Q: The target is a Desulfovibrionaceae response regulator with a CheY-like receiver domain and a winged-helix DNA-binding domain. Its sequence, which may cover just one domain, is: MLRALIVDDDPINTRFLVEILTPYAICDTAGNGHAGLEAFRRALTVGPPYDLILLDVMMPGLDGHRALEGMRHLEHVQGVPSSDAAKVIMISALDDPRTMYRAFFQGQAMSFLPKPFSSETVLQELRKFDLIDSAQ

The starting 66-residue minibinder is: QLIKLSPEEKKAKFKEIKEKIRMLANEHRKKYGDGSPLPEEVENWFIKELSKFMTRKEILEALRNL

Modelled complex:
Amino acid sequence: MLRALIVDDDPINTRFLVEILTPYAICDTAGNGHAGLEAFRRALTVGPPYDLILLDVMMPGLDGHRALEGMRHLEHVQGVPSSDAAKVIMISALDDPRTMYRAFFQGQAMSFLPKPFSSETVLQELRKFDLIDSAQ
Amino acid sequence: QLIKLSPEEKKAKFKEIKEKIRMLANEHRKKYGDGSPLPEEVENWFIKELSKFMTRKEILEALRNL
């Protein structure tokens, strides 16, 4: 089973994502960017590290782009090779070129999932990247 | 105001610009480490170059198909 971290300041979104992912992953949730970064740091140092991060872009305080930069920095400091780095899906209602540039080229996100999302769009993304089996 | 390019020319130009950003990002990470943000002018350049020949909708579609 995957180990997943869901970072979103909207508890409706985190609850929904947990329900979608529970058949495939052990899920932790964080309600803001700082809490997400701390959970990520703890998993890297104490273990086991997260396989998958679902990360909302727009959060008050530390936004998703900044949180992801922090996660990549922690992986660098801990000597995590790129092949073992956590796979990140950015989630955003903001579907614009700067947001996507920042996700893919600065944050090294695996994928970008626009809001609104559904169980089907989330699972299709996981299958696309071979995180879960292609069978339904 | 858009420079008129054929679909094939748009695809080739987008690929060229994408590869330039990938090279710059890789060099930046070698020098300053993973997680270090790229200079803001690189982001601005990327958006400006694509905007010369692509609409916002075309840019989003191209980025979604990375």

Where do they meet?

A: Three binder helices and their loops cover a largely helical stretch of the target. There the target offers nonpolar surface at Pro97, Met100, Tyr101, Phe104 and Phe105, bordered by polar Asp95, Arg98, Gln106 and Gln108. All structures and outcomes here are computed, not measured.

Q: What does proline in place of the binder's Asp34 do?

A: Computed binding goes up, and this mutant becomes the baseline. The loop aspartate touches target His76, while proline touches both His76 and Arg72. Proline restricts the backbone, so it may help by steadying the loop.

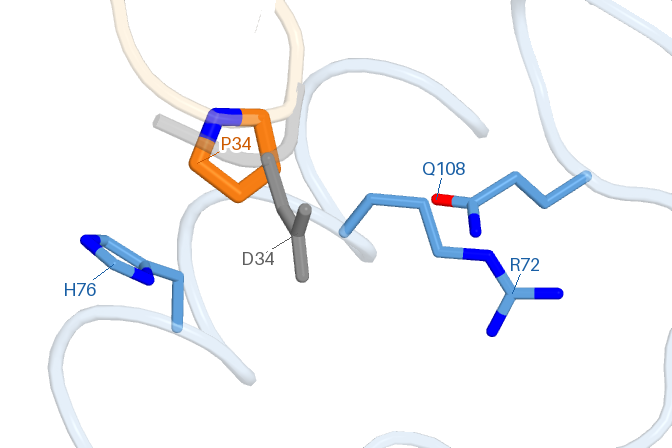
Proline (orange) in place of Asp34 (gray), with target Arg72, His76 and Gln108 in blue. These views use one predicted model apiece and draw its polar contacts as dashes; the description keeps to bonds found in a majority of the models.

Q: And phenylalanine in place of Leu60, in the binder's third helix?

A: It is predicted to bind worse, so leucine stays. Leucine rests against target Asp95, Asp96, Pro97 and Met100. The mutant cannot be placed reliably on the target, so crowding by the larger ring is only a guess.

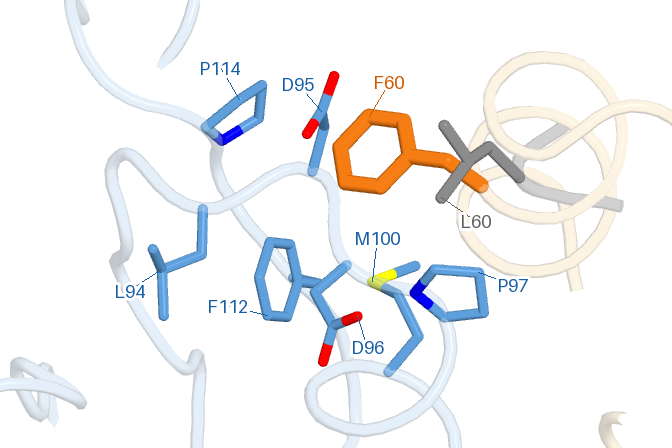
Phenylalanine in place of Leu60, with target residues including Asp95, Pro97 and Met100.

Q: What about lysine in place of Arg29, in the binder's first helix?

A: That is predicted to weaken binding. Arginine hydrogen-bonds to the backbone of target Phe105 and lies against Gln108. The mutant's placement is uncertain, but lysine keeps the positive charge, which suggests that arginine's reach or hydrogen-bonding geometry matters.

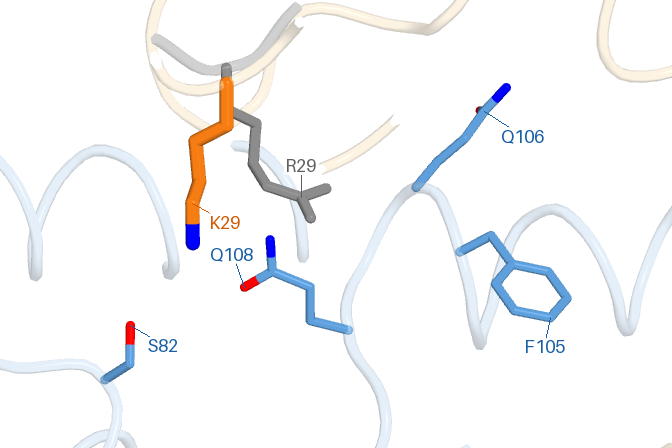
Lysine in place of Arg29, with target Ser82, Phe105, Gln106 and Gln108.

Q: In the same helix, how does valine in place of Ile21 fare?

A: Computed binding is essentially unchanged, and the baseline keeps isoleucine. Both branched side chains meet target Tyr101 and Phe105. Binder Arg64 loses contact with target Pro114, at no evident cost.

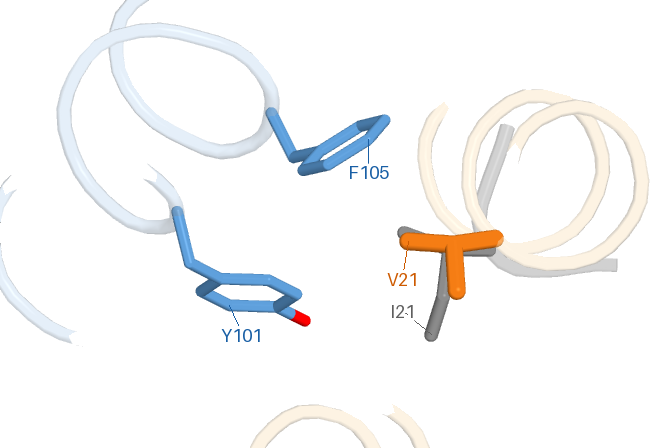
Valine in place of Ile21, with target Tyr101 and Phe105.

Q: And valine in place of Ile59, in the binder's third helix?

A: This mutant is expected to be a weaker binder. Isoleucine sits against target Pro97. The shorter valine may cover that ring less well, though there is no dependable model of its contacts.

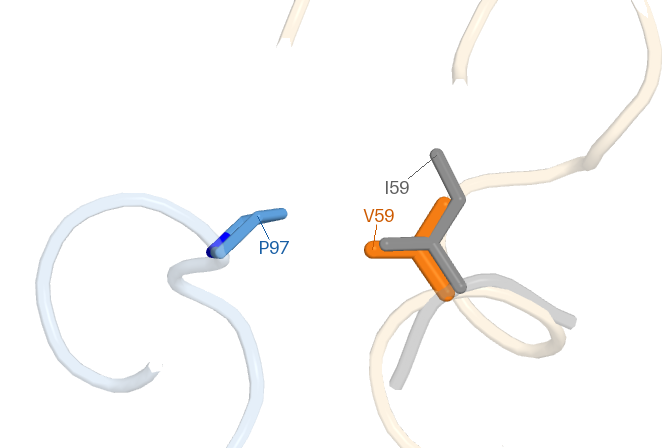
Valine in place of Ile59, with target Pro97.

Q: What happens with lysine in place of the binder's Leu38?

A: Computed binding goes down. This loop leucine leans on target Gln106, and how the mutant docks is unclear. A charged side chain may be a poor substitute for nonpolar packing here.

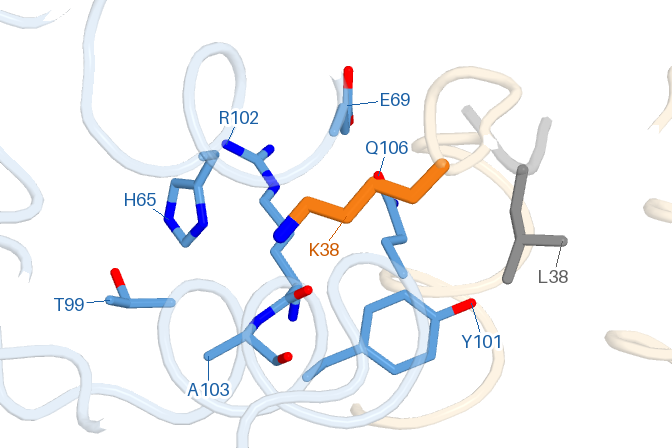
Lysine in place of Leu38, overlaid on the baseline's pose, with target residues including Glu69, Arg102 and Gln106.

Q: Suppose the binder has tryptophan in place of Leu38 and leucine in place of Arg64?

A: The pair is predicted to bind worse. In the baseline, Leu38 meets target Gln106. Arg64, in the third helix, forms a salt bridge with target Asp95, hydrogen-bonds to the Phe112 backbone and touches Met100 and Pro114. Leucine's side chain cannot make those polar links, but the mutant has no trustworthy pose, and either mutation could be responsible.

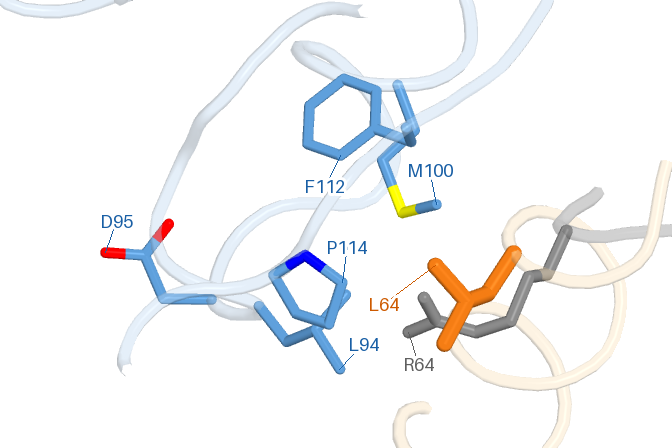
Leucine in place of Arg64, with target residues including Asp95, Met100, Phe112 and Pro114.

Q: What about tyrosine in place of Val42, in the binder's second helix?

A: It is expected to be a much stronger binder and becomes the baseline. Valine and tyrosine both only graze target Tyr101, so the contacts do not explain the gain.

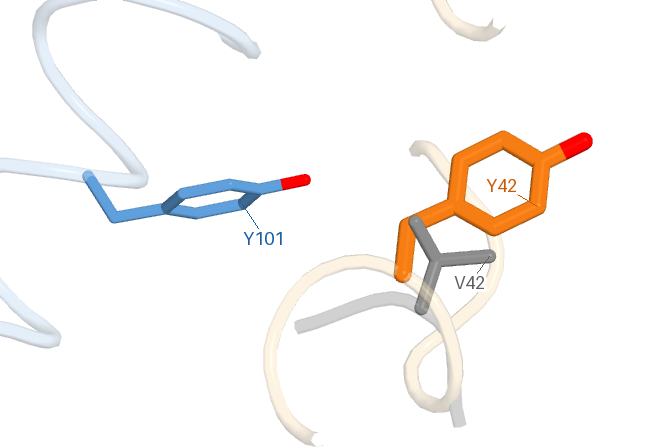
Tyrosine in place of Val42, with target Tyr101.

Q: How does serine in place of the binder's Arg29 compare?

A: Computed binding goes down sharply. Serine makes no lasting contact with the target, and is probably too short to reach the Phe105 backbone or Gln108 as arginine does.

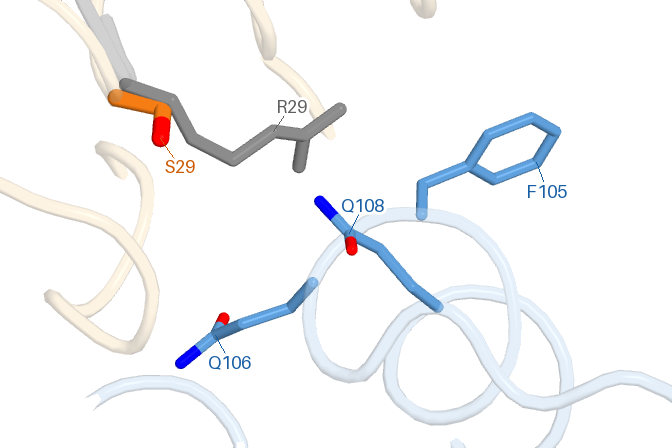
Serine in place of Arg29, with target Phe105, Gln106 and Gln108.

Q: And tyrosine in place of the binder's Ile21?

A: That mutant is predicted to bind far worse. Its position on the target is unresolved. Since valine is tolerated, the space that isoleucine fills beside target Tyr101 and Phe105 may accept a compact side chain but not a bulky ring.

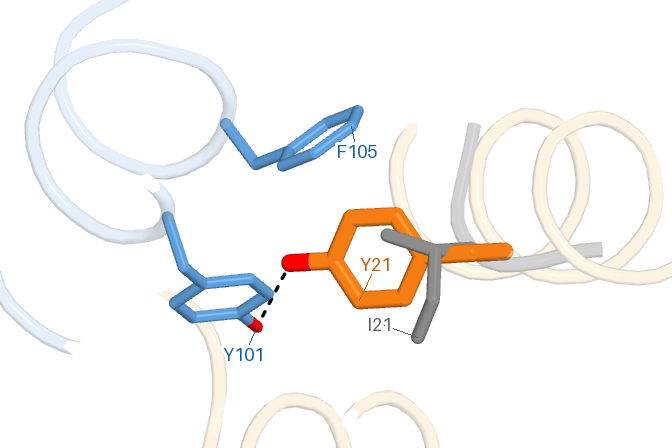
Tyrosine in place of Ile21, with target Tyr101 and Phe105.

Q: What of valine in place of Lys18 with glutamate in place of Arg22, both in the binder's first helix?

A: Together they are predicted to strengthen binding, and both join the baseline. Valine keeps lysine's contact with target Phe105. Glutamate also lies against that ring, whereas Arg22 has no stable target contact in the preceding baseline. Better packing or less positive charge near an arginine-bearing surface could help, but neither mutation can be credited alone.

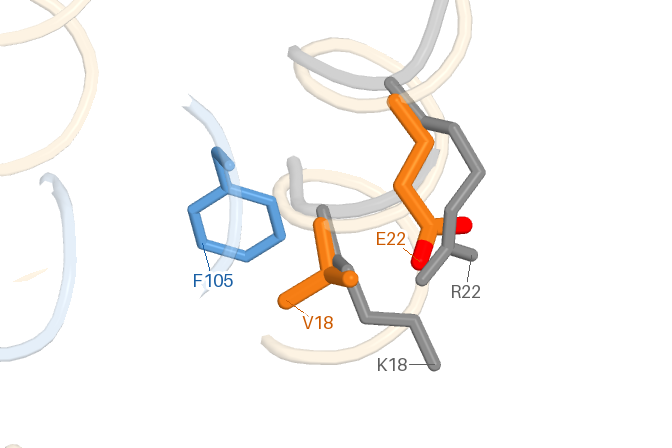
Valine in place of Lys18 and glutamate in place of Arg22, with target Phe105.

Q: What does leucine in place of the binder's Arg29 do?

A: It is predicted to weaken binding greatly. Leucine still touches target Gln108 but loses the hydrogen bond to the Phe105 backbone. Elsewhere, binder Pro34 gains contact with target Arg72, and binder Leu66 loses target Phe105. Alongside lysine and serine, this suggests that arginine's hydrogen bond is what counts.

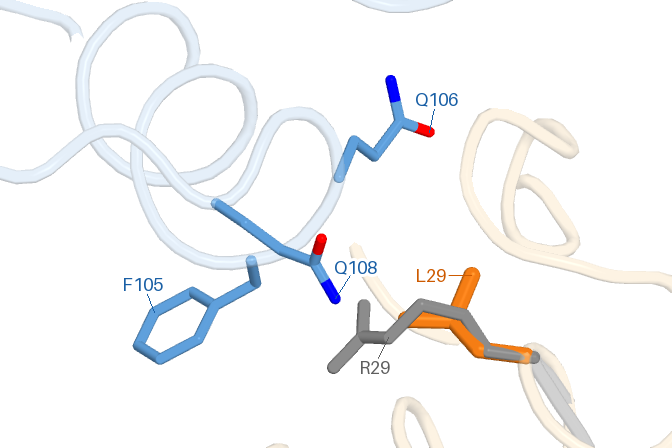
Leucine in place of Arg29, with target Phe105, Gln106 and Gln108.

Q: And a binder with leucine in place of Ile21 and valine in place of Leu63?

A: Computed binding goes down steeply. Position 21 still meets target Tyr101 and Phe105, while position 63, in the third helix, keeps target Met100 and adds Phe104. However, binder Leu38 loses a backbone hydrogen bond to target Gln106, and binder Glu43 and Leu66 lose packing against target Arg102 and Phe104, respectively. The new shapes may shift the interface, though their effects cannot be separated.

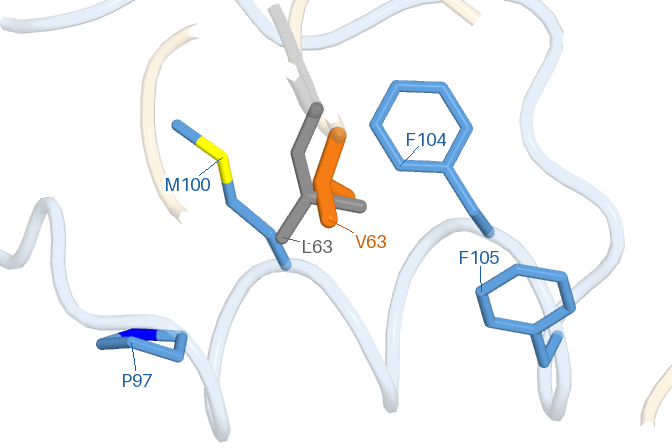
Valine in place of Leu63, with target Pro97, Met100, Phe104 and Phe105.

Q: How about glutamate in place of the binder's Gly33?

A: It is predicted to bind worse. The loop glycine only brushes target His76. Glutamate gains a hydrogen bond to target His73, but binder Leu66 loses target Phe105. The loop may need glycine's backbone freedom more than the added bond.

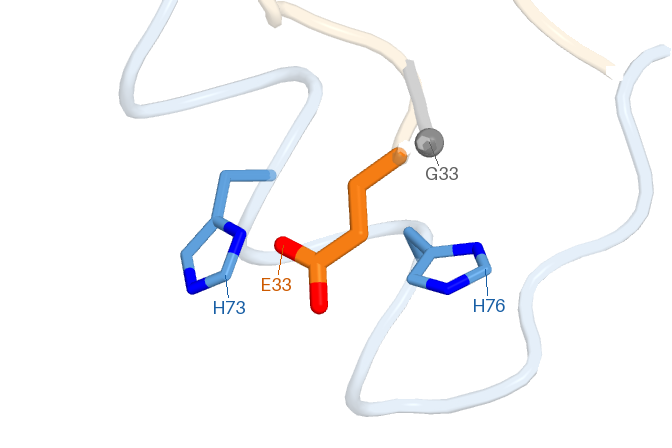
Glutamate in place of Gly33, with target His73 and His76.

Q: What follows from histidine in place of the binder's Leu63?

A: This is expected to be a much weaker binder. Histidine keeps leucine's contact with target Met100 and adds Phe104, while binder Leu66 parts from target Phe105. A polar ring probably fits this nonpolar patch less well than leucine.

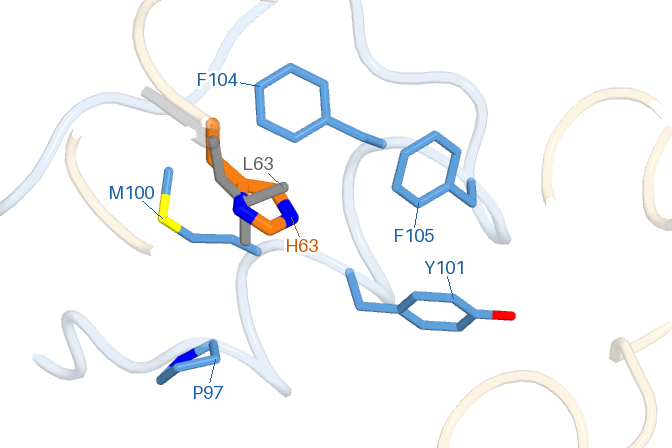
Histidine in place of Leu63, with target residues including Met100, Phe104 and Phe105.

Q: And aspartate in place of the binder's Pro34, with leucine in place of Glu43 in its second helix?

A: Computed binding goes down, so neither is kept. Aspartate touches target Arg72 as well as proline's partner, His76. Leucine still meets target Arg98 and Tyr101, but gives up glutamate's salt bridges to Arg98 and Arg102 and its backbone hydrogen bond to Tyr101. Binder Glu40 picks up a salt bridge to target Arg102, while binder Ile47 loses target Arg98. Lost charge pairing is a plausible cause, but the favorable proline is gone too.

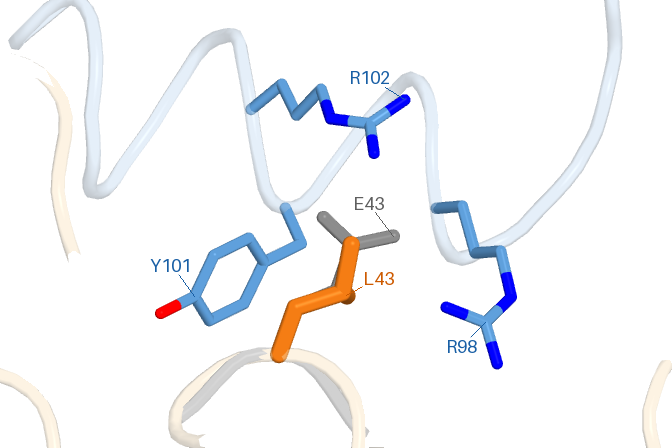
Leucine in place of Glu43, with target Arg98, Tyr101 and Arg102.

Q: Which design comes out best overall?

A: The one with valine in place of Lys18, glutamate in place of Arg22, proline in place of Asp34 and tyrosine in place of Val42. It is predicted to bind far better than the start, with a confidently modelled interface. Its sequence is: QLIKLSPEEKKAKFKEIVEKIEMLANEHRKKYGPGSPLPEEYENWFIKELSKFMTRKEILEALRNL

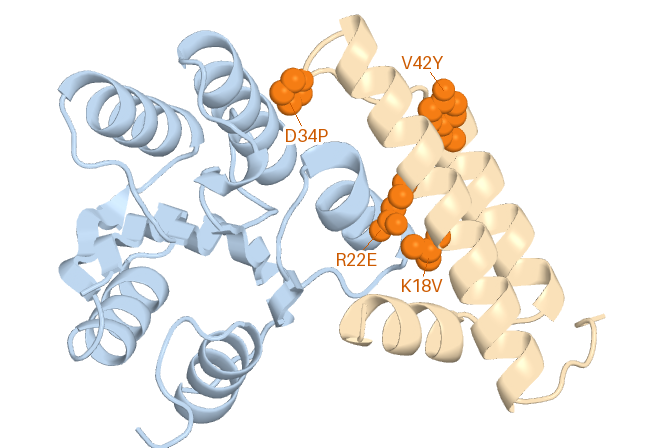
The final complex, with the target pale blue, the binder pale orange and side chains that differ from the start as orange spheres.

Q: What does this target want from a binder?

A: The predictions favor nonpolar cover for target Tyr101 and Phe105, from binder Phe46 and isoleucine or valine at 21. Binder Ile59, Leu60 and Leu63 do the same for the patch around target Pro97 and Met100, and binder Leu38 suits target Phe105 and Gln106.

Among polar contacts, the best supported is binder Arg29's hydrogen bond to the target's Phe105 backbone. Binder Glu43 pairs with target Arg98 and Arg102, and binder Arg64 with target Asp95, though neither is changed alone. The predictions also favor Gly33 and Pro34 in the binder's loop, Val18 together with Glu22, and Tyr42 for unexplained reasons.

They argue against replacing binder Arg29, putting rings at 21, 60 or 63, shortening 59, or placing lysine at 38. An added contact is not enough to improve computed binding, particularly when others are lost.